# Nanobody mutations against a bacterial DUF2255 family protein

Target, a DUF2255 family protein: MAEWTTAELADVGQADELRVASSRADGSLRPFVTIWVVRAGDDLYIRSAYGPENGWFRRALASGQGRIRAGGVEKDVTFEQVGAEVADAVDAAYHAKYDRYGPRIVNTVVGAGQELTTIRLLPREA

Starting nanobody, numbered sequentially rather than by an antibody scheme: QVQLVESGGGLVQAEGSLRLSCLVSGDIGFIYIMGWYRQAPGKQREFVARIYGDGDTEYADSVRGRFTISKDNSKKTLYLQMGSLQPEDTAVYYCRLEGISDYWGQGTQVTVSS

Here is the predicted structure of the unmutated complex.
Amino acid sequence: MAEWTTAELADVGQADELRVASSRADGSLRPFVTIWVVRAGDDLYIRSAYGPENGWFRRALASGQGRIRAGGVEKDVTFEQVGAEVADAVDAAYHAKYDRYGPRIVNTVVGAGQELTTIRLLPREA
Amino acid sequence: QVQLVESGGGLVQAEGSLRLSCLVSGDIGFIYIMGWYRQAPGKQREFVARIYGDGDTEYADSVRGRFTISKDNSKKTLYLQMGSLQPEDTAVYYCRLEGISDYWGQGTQVTVSS
Repeated sequence: MAEWTTAELADVGQADELRVASSRADGSLRPFVTIWVVRAGDDLYIRSAYGPENGWFRRALASGQGRIRAGGVEKDVTFEQVGAEVADAVDAAYHAKYDRYGPRIVNTVVGAGQELTTIRLLPREA
Repeated sequence: QVQLVESGGGLVQAEGSLRLSCLVSGDIGFIYIMGWYRQAPGKQREFVARIYGDGDTEYADSVRGRFTISKDNSKKTLYLQMGSLQPEDTAVYYCRLEGISDYWGQGTQVTVSS
């Protein structure tokens, strides 16, 4: 079972931005998109602000694999959709990290329904 | 790469209506504000309308009640419905996406004849 190192968790968790790309069937990467990322405990999470029908989100779940870049860390990952069991912790992490942007913006990634758009990033061995 | 393409501009008589569209091409990441701005000849670019990620809207006083901003995330399109148009609304209209990166469209001309 691959785990994030302490350094990776710190570096990615402190980064304002994360670039994410999903893999195509032939193993090549789709273009990266820039989103937010949060650390909760020993895990890293991302959300789709435009909901579950957003293209990058749908493709990430369909392939299940891709790559991230954040905080000087570049890593192949598995995308795992997660639900209500982590939603409160993930909401709290977004508030702690991003409330400086104000509620009109942060509310796109926190609150009811966001469990449908939450992905846990799992590191993959290279 | 994200690109914005406006459409729907043109020539219209006073009291007429137009609907502007802004199609977002490419995969969009986190955009927290979408909006419309305009620039009339000899004037600075000015805010027209914006829609926040949570759906809240704001309008310039000069257009409140006449213009409606909306979005369709599944079509990656931002709209501006403009009604009761007046010659003072003549301008180039720009869409803007504000997020981690900031994107502007190339603009579409709206001309309102008296």

All structures and binding outcomes here come from computer prediction, not measurement.

## CDR1 and CDR2

How do G29H and Y32F in CDR1 fare with G53L in CDR2? They are expected to hurt greatly, and the starting design remains the baseline. Both binder glycines only graze the target, while Tyr32 rests on target Trp36, Tyr101 and Ile105. The variant has no reliable pose, so the cause is unclear.

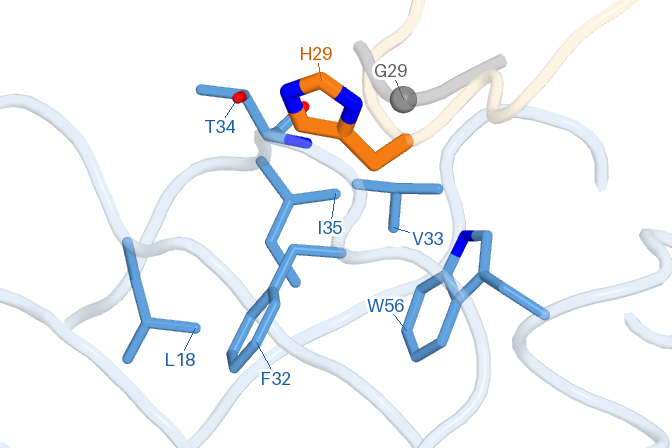
G29H overlaid on the earlier pose near target Val33, Thr34 and Trp56, with the old side chain gray, the new orange and target residues blue. Dashes in these pictures mark polar contacts in a single prediction; the text goes by what most predictions agree on, which may be fewer bonds.

What if Y32F comes with F30L and D54R? This is expected to help, and all three mutations enter the baseline. The pose shifts, and binder Leu30 keeps a backbone hydrogen bond to target Thr34 while packing against Glu17, Ile35 and Trp36. Binder Phe32 trades target Tyr101 for Ala49 and Thr108, plausibly a good setting for a nonpolar ring. Binder position 54 leaves target Arg104 to bond with the backbone of Ala49 and Ala112. Any of these could contribute.

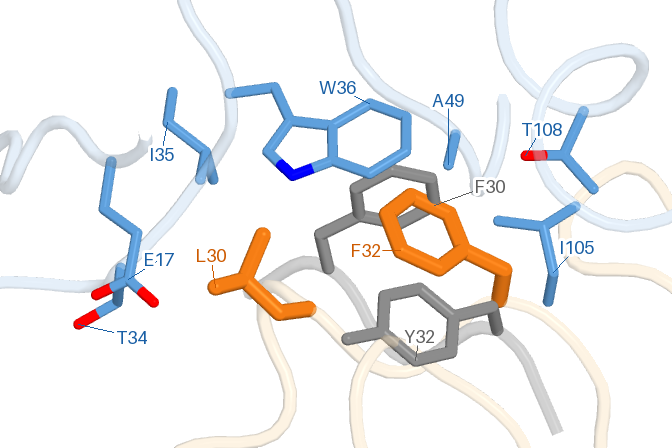
F30L and Y32F among target Thr34, Trp36, Ala49 and Ile105.

## Position 33 and CDR3

What follows from I33Q, Y52W and, in CDR3, I100F? The variant is expected to hurt binding badly. Binder Ile33 lies against target Arg104 and Ile105, whereas polar glutamine finds no lasting contact. Binder Trp52 stays on target Arg104, and Phe100 moves off Tyr101 toward Glu17, Thr34 and Ile35. The shifted pose also breaks binder Asp27's hydrogen bonds to target Thr34.

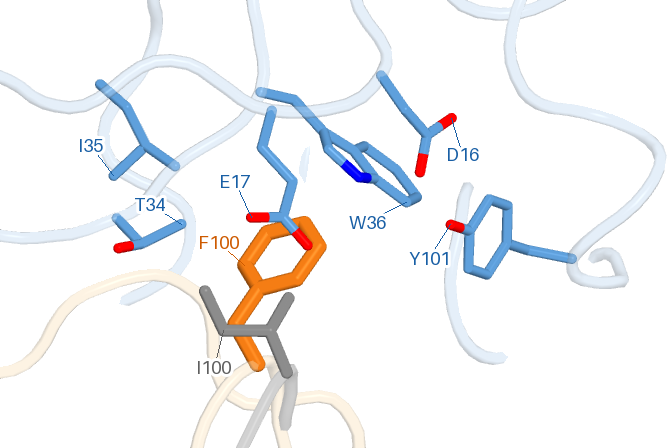
I100F near target Glu17, Trp36 and Tyr101, with the old binder overlaid on the new pose.

And I100F with F32Y and I33Y? These are expected to make little difference, so the baseline stays. Binder Tyr32 meets target Tyr101 and Ile105, Tyr33 has no stable partner, and Phe100 sits as in the previous variant. Binder Asp27 exchanges its bonds to target Thr34 for a salt bridge with Arg59. Neither Phe100 nor lost contact at position 33 is therefore always costly.

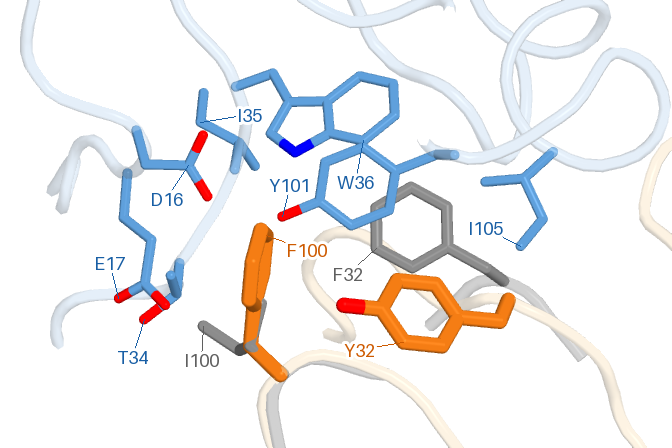
I100F and F32Y near target Trp36, Tyr101 and Ile105, with the old binder overlaid on the new pose.

What about the reversions L30F and R54D, plus G99S? Together they are expected to hurt severely, leaving no dependable pose. They replace binder Leu30, which packs around target Thr34, and reverse the charge at position 54. Binder Gly99 only brushes target Ile105, but may have little room for a side chain.

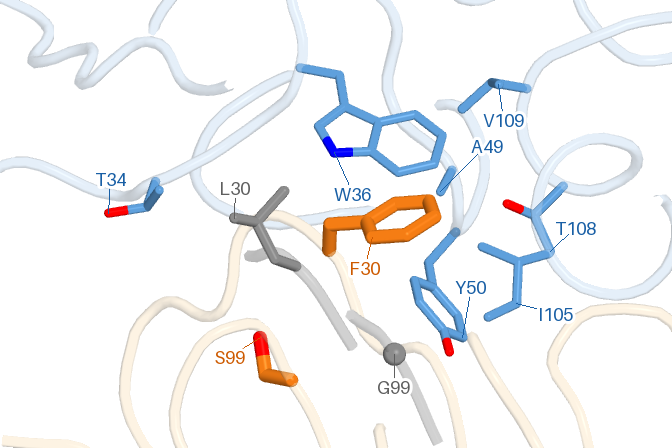
L30F and G99S near target Thr34, Trp36 and Ile105.

How does the binder take I28V, I33D and G99V? This set is expected to hurt considerably. Binder Val28 makes only glancing contact, Val99 makes none that persists, and Asp27 loses target Thr34. Binder Asp33 keeps target Ile105 but not Arg104, and a charge beside that hydrophobic side chain is probably unfavorable.

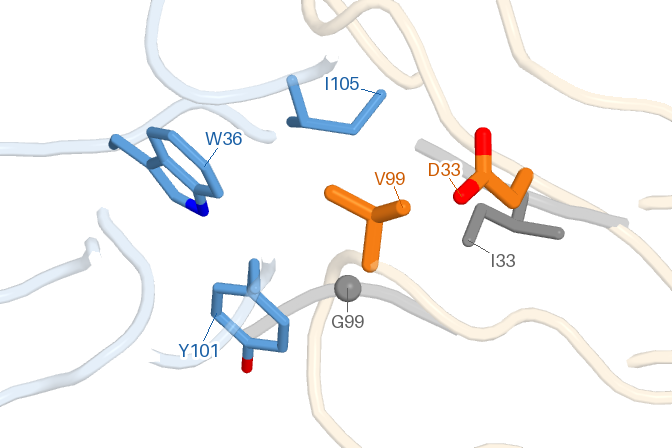
I33D and G99V near target Tyr101 and Ile105, with the old binder overlaid on the new pose.

## Around target Tyr50 and Arg104

What happens with I28T, Y52W and E98G? They are expected to help, and this variant becomes the baseline. Binder Trp52 offers target Arg104 a broader ring, a natural partner for arginine, while Thr28 touches the target only lightly. As the pose shifts, binder Asp27 moves from target Thr34 to Trp56 and Arg59. Removing binder Glu98 sacrifices a salt bridge with target Arg104, so the contacts do not fully explain the gain.

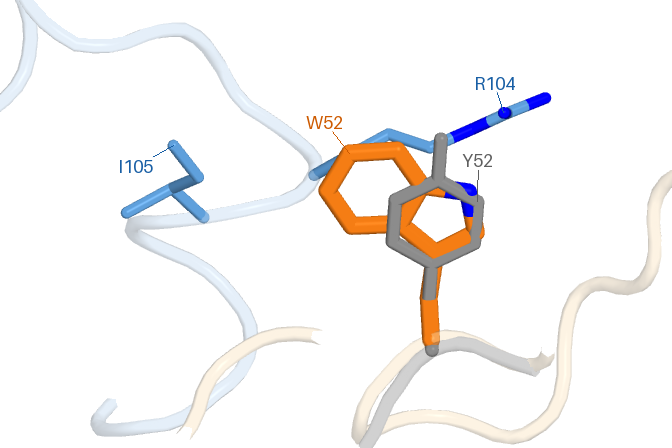
Y52W beside target Arg104 and Ile105, with the old binder overlaid on the new pose.

Where do M34Y, G53L and I100A lead? They are expected to hurt sharply. Binder Leu53 gains packing against target Tyr50 and Thr108, but Tyr34 loses methionine's light touch on Tyr50. Binder Ala100 gives up isoleucine's contacts with target Glu17, Thr34 and Ile35, probably because it is too short.

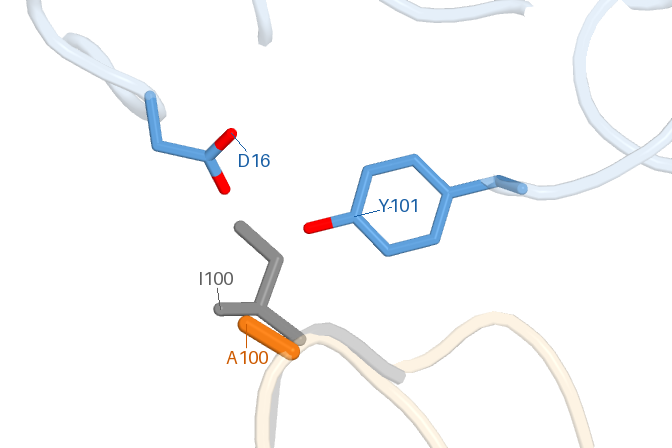
I100A near target Asp16 and Tyr101, with the old binder overlaid on the new pose.

What is the effect of L30M, I31T and E58D? The trio is expected to hurt heavily, and no convincing pose emerges. In the baseline, binder Leu30 fits against target Ile35, Trp36 and Ala49, Ile31 lies on Tyr50, and Glu58 pairs with Arg104. Each replacement is chemically modest, so shape and reach may matter.

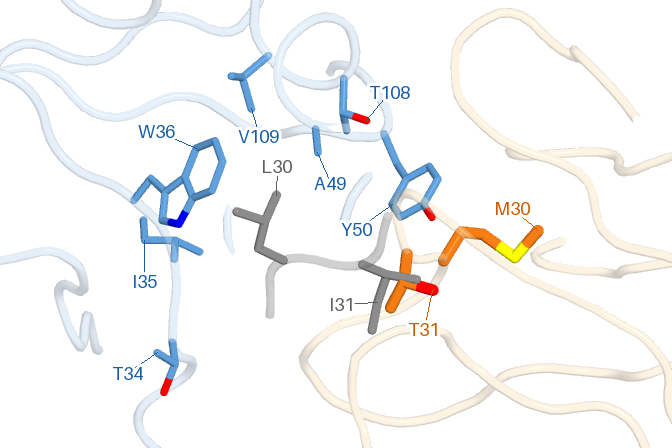
L30M and I31T overlaid on the earlier pose near target Trp36, Ala49 and Tyr50.

How do three tyrosines, D27Y, I31Y and W52Y, compare with the baseline? They are expected to hurt a great deal, and the pose is uncertain. The variant removes the charge pairing binder Asp27 with target Arg59, adds bulk where Ile31 meets target Tyr50, and shrinks the ring facing target Arg104. Their effects cannot be separated.

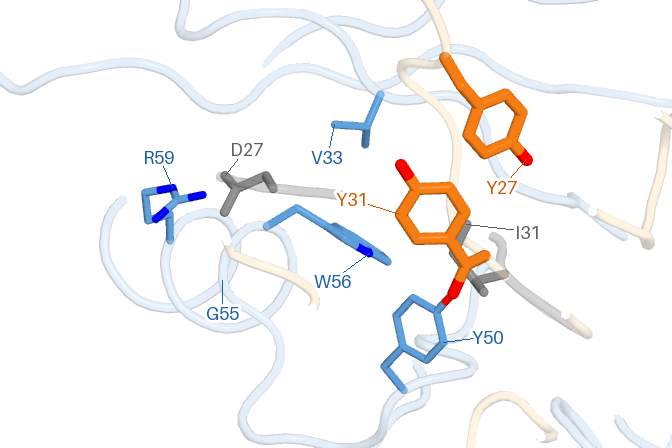
I31Y and D27Y near target Tyr50, Trp56 and Arg59.

What do T28I, G29H and G53L do here? This combination is expected to help, and it is carried forward as the baseline. Binder Ile28 packs against target Tyr50 and bonds to it through the backbone. Where glycines scarcely made contact, binder His29 now lies against target Val33 and Trp56 and hydrogen-bonds to Asn54, while Leu53 covers Ala49, Tyr50 and Thr108. Binder Asp27 returns from target Arg59 to Thr34. G29H and G53L also appeared in the first variant, so their value seems to depend on the surrounding sequence.

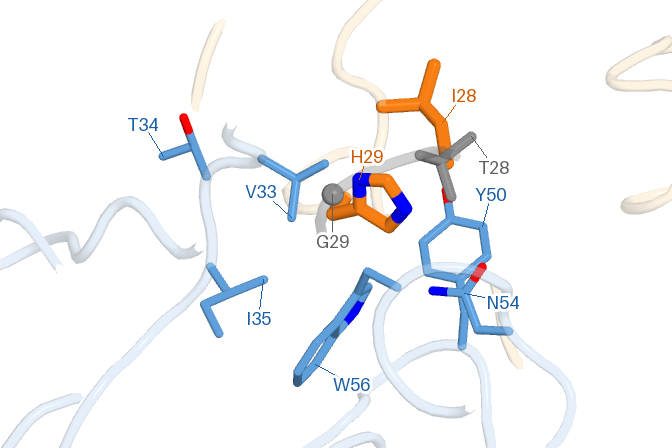
G29H and T28I among target Val33, Tyr50, Asn54 and Trp56.

What comes of W52Y, D56T and I100A? They are expected to hurt substantially. In the shifted pose, none of the new residues holds a contact. Binder Asp56 only skimmed target Arg104, so the likelier costs are Trp52's packing on target Arg104 and Ile105 and Ile100's on target Trp36 and Tyr101.

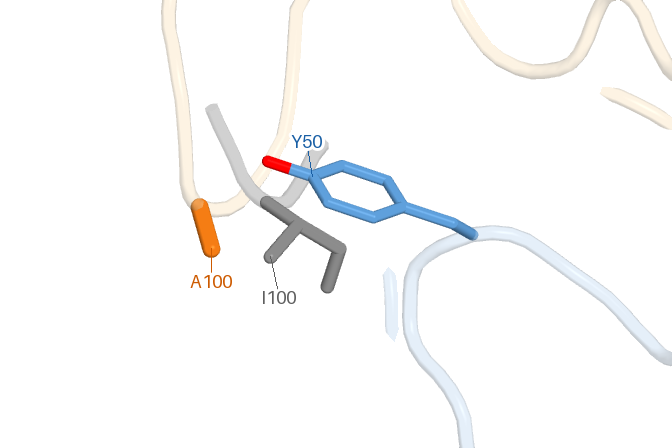
I100A with target Tyr50, with the old binder overlaid on the new pose.

And W52Y alongside H29D and L53G? This too is expected to hurt greatly. Binder Asp29 hydrogen-bonds to target Ala49, Tyr50, Asn54 and Trp56, and Tyr52 bonds to Arg104. However, binder Tyr52 loses target Ile105, Gly53 loses Ala49 and Tyr50, and Asp27 lets go of Thr34. The new polar bonds apparently fail to repay the lost contacts and the cost of shielding a charge from water.

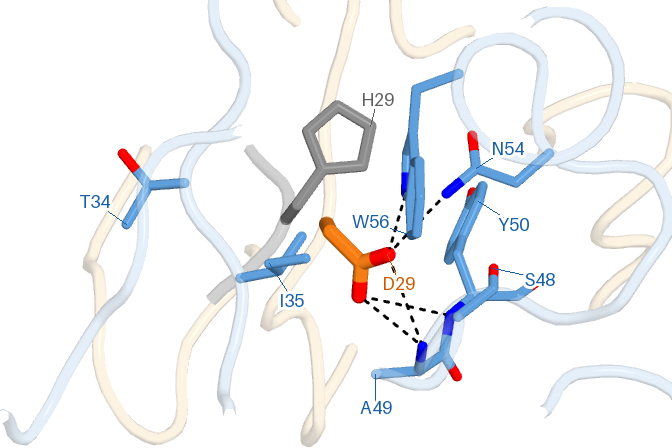
H29D among target Ala49, Tyr50, Asn54 and Trp56.

## Around target Thr108 and Thr34

What is the outlook for I28M, L53T and G99D? They are expected to hurt badly, with no trustworthy pose. Binder Ile28 and Leu53 both pack against target Tyr50, which flexible methionine and small, polar threonine may do less well. Binder Asp99 could also bring a charge close to target Ile105.

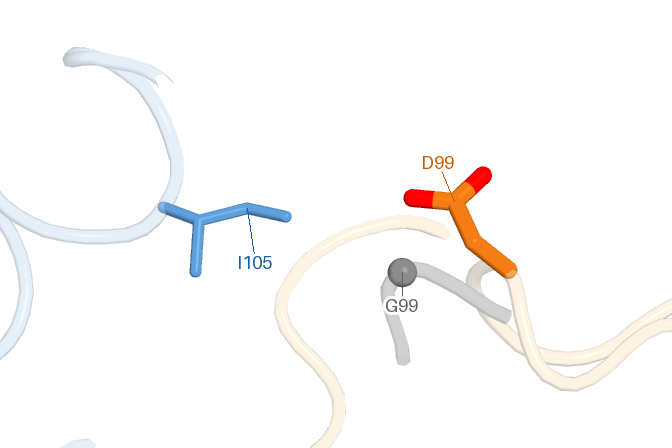
G99D overlaid on the earlier pose near target Ile105.

How do R54M, E58I and I100M fare? These mutations are expected to hurt severely, and the binder cannot be placed reliably. Binder Arg54 bonds to the backbone of target Asn107 and Thr108, and Glu58 pairs with Arg104. Nonpolar side chains can supply neither interaction. Methionine may also fit target Trp36 and Tyr101 less well than binder Ile100.

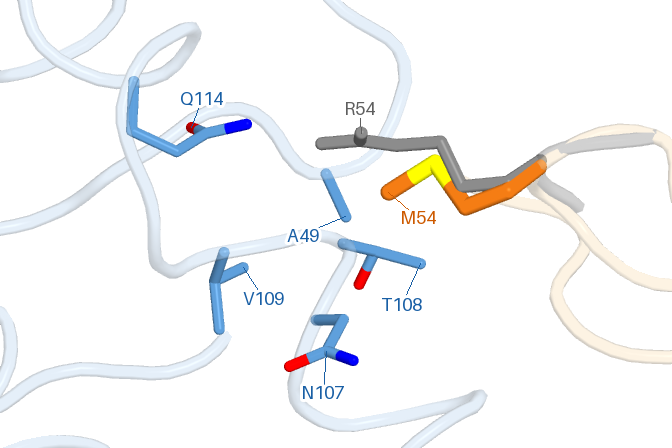
R54M overlaid on the earlier pose near target Asn107, Thr108 and Gln114.

What if I100M accompanies H29M and W52D? The set is expected to hurt heavily, again without a clear pose. Methionine lacks the polar ring that suits binder His29 to target Asn54 and Trp56. Aspartate could complement target Arg104's charge but cannot reproduce binder Trp52's broad packing.

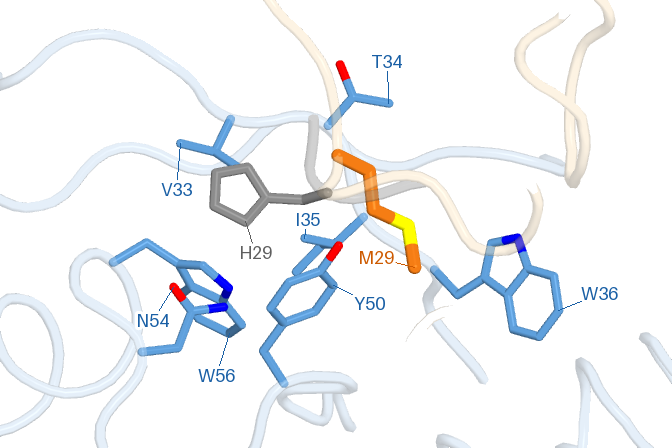
H29M near target Val33, Asn54 and Trp56.

What results from D27W, L30F and E58D? They are expected to hurt considerably, and the pose remains unresolved. Larger aromatic residues replace binder Asp27, which hydrogen-bonds to target Thr34, and neighboring Leu30, possibly crowding that strand. A shorter acid at binder position 58 may struggle to reach target Arg104.

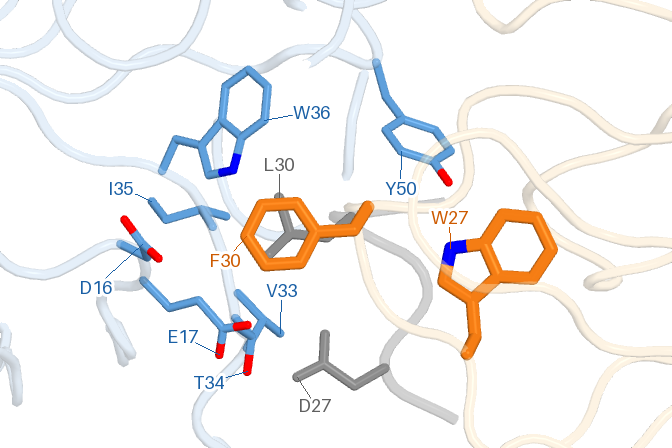
L30F and D27W near target Val33, Thr34 and Trp36.

## The whole interface

The best design is the baseline formed by T28I, G29H and G53L. Relative to the start it carries G29H, F30L, Y32F, Y52W, G53L, D54R and E98G, which together are expected to help greatly, and its interface is predicted with confidence.

Final nanobody: QVQLVESGGGLVQAEGSLRLSCLVSGDIHLIFIMGWYRQAPGKQREFVARIWLRGDTEYADSVRGRFTISKDNSKKTLYLQMGSLQPEDTAVYYCRLGGISDYWGQGTQVTVSS

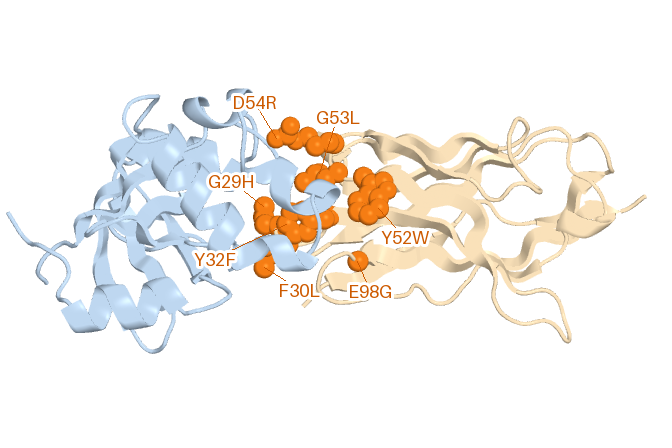
The whole final complex, with the target pale blue, the binder pale orange and side chains that differ from the start as orange spheres.

The predictions favor a CDR1 that mixes hydrophobic packing with a few polar anchors. Binder Asp27 bonds to target Thr34, and His29 offers a polar ring to Asn54 and Trp56. Aliphatic binder Ile28 and Leu30 cover target Tyr50 and the stretch from Thr34 to Trp36, Ile31 bonds to Tyr50 through its backbone, and Phe32 spans Trp36, Ala49 and Ile105.

In CDR2, they favor a large aromatic at position 52 against target Arg104 and Ile105, leucine at 53 against Tyr50 and Thr108, arginine at 54 for backbone bonds, and glutamate at 58 for Arg104. In CDR3, position 100 appears to need a sizeable hydrophobic side chain, with isoleucine meeting target Trp36 and Tyr101.

The predictions disfavor variants that shrink binder positions 52 or 100, put glutamine or aspartate at 33, replace Gly99, Leu30 or Glu58, or trade packing for extra charge. Since every variant combines mutations, these preferences for individual positions remain inferences.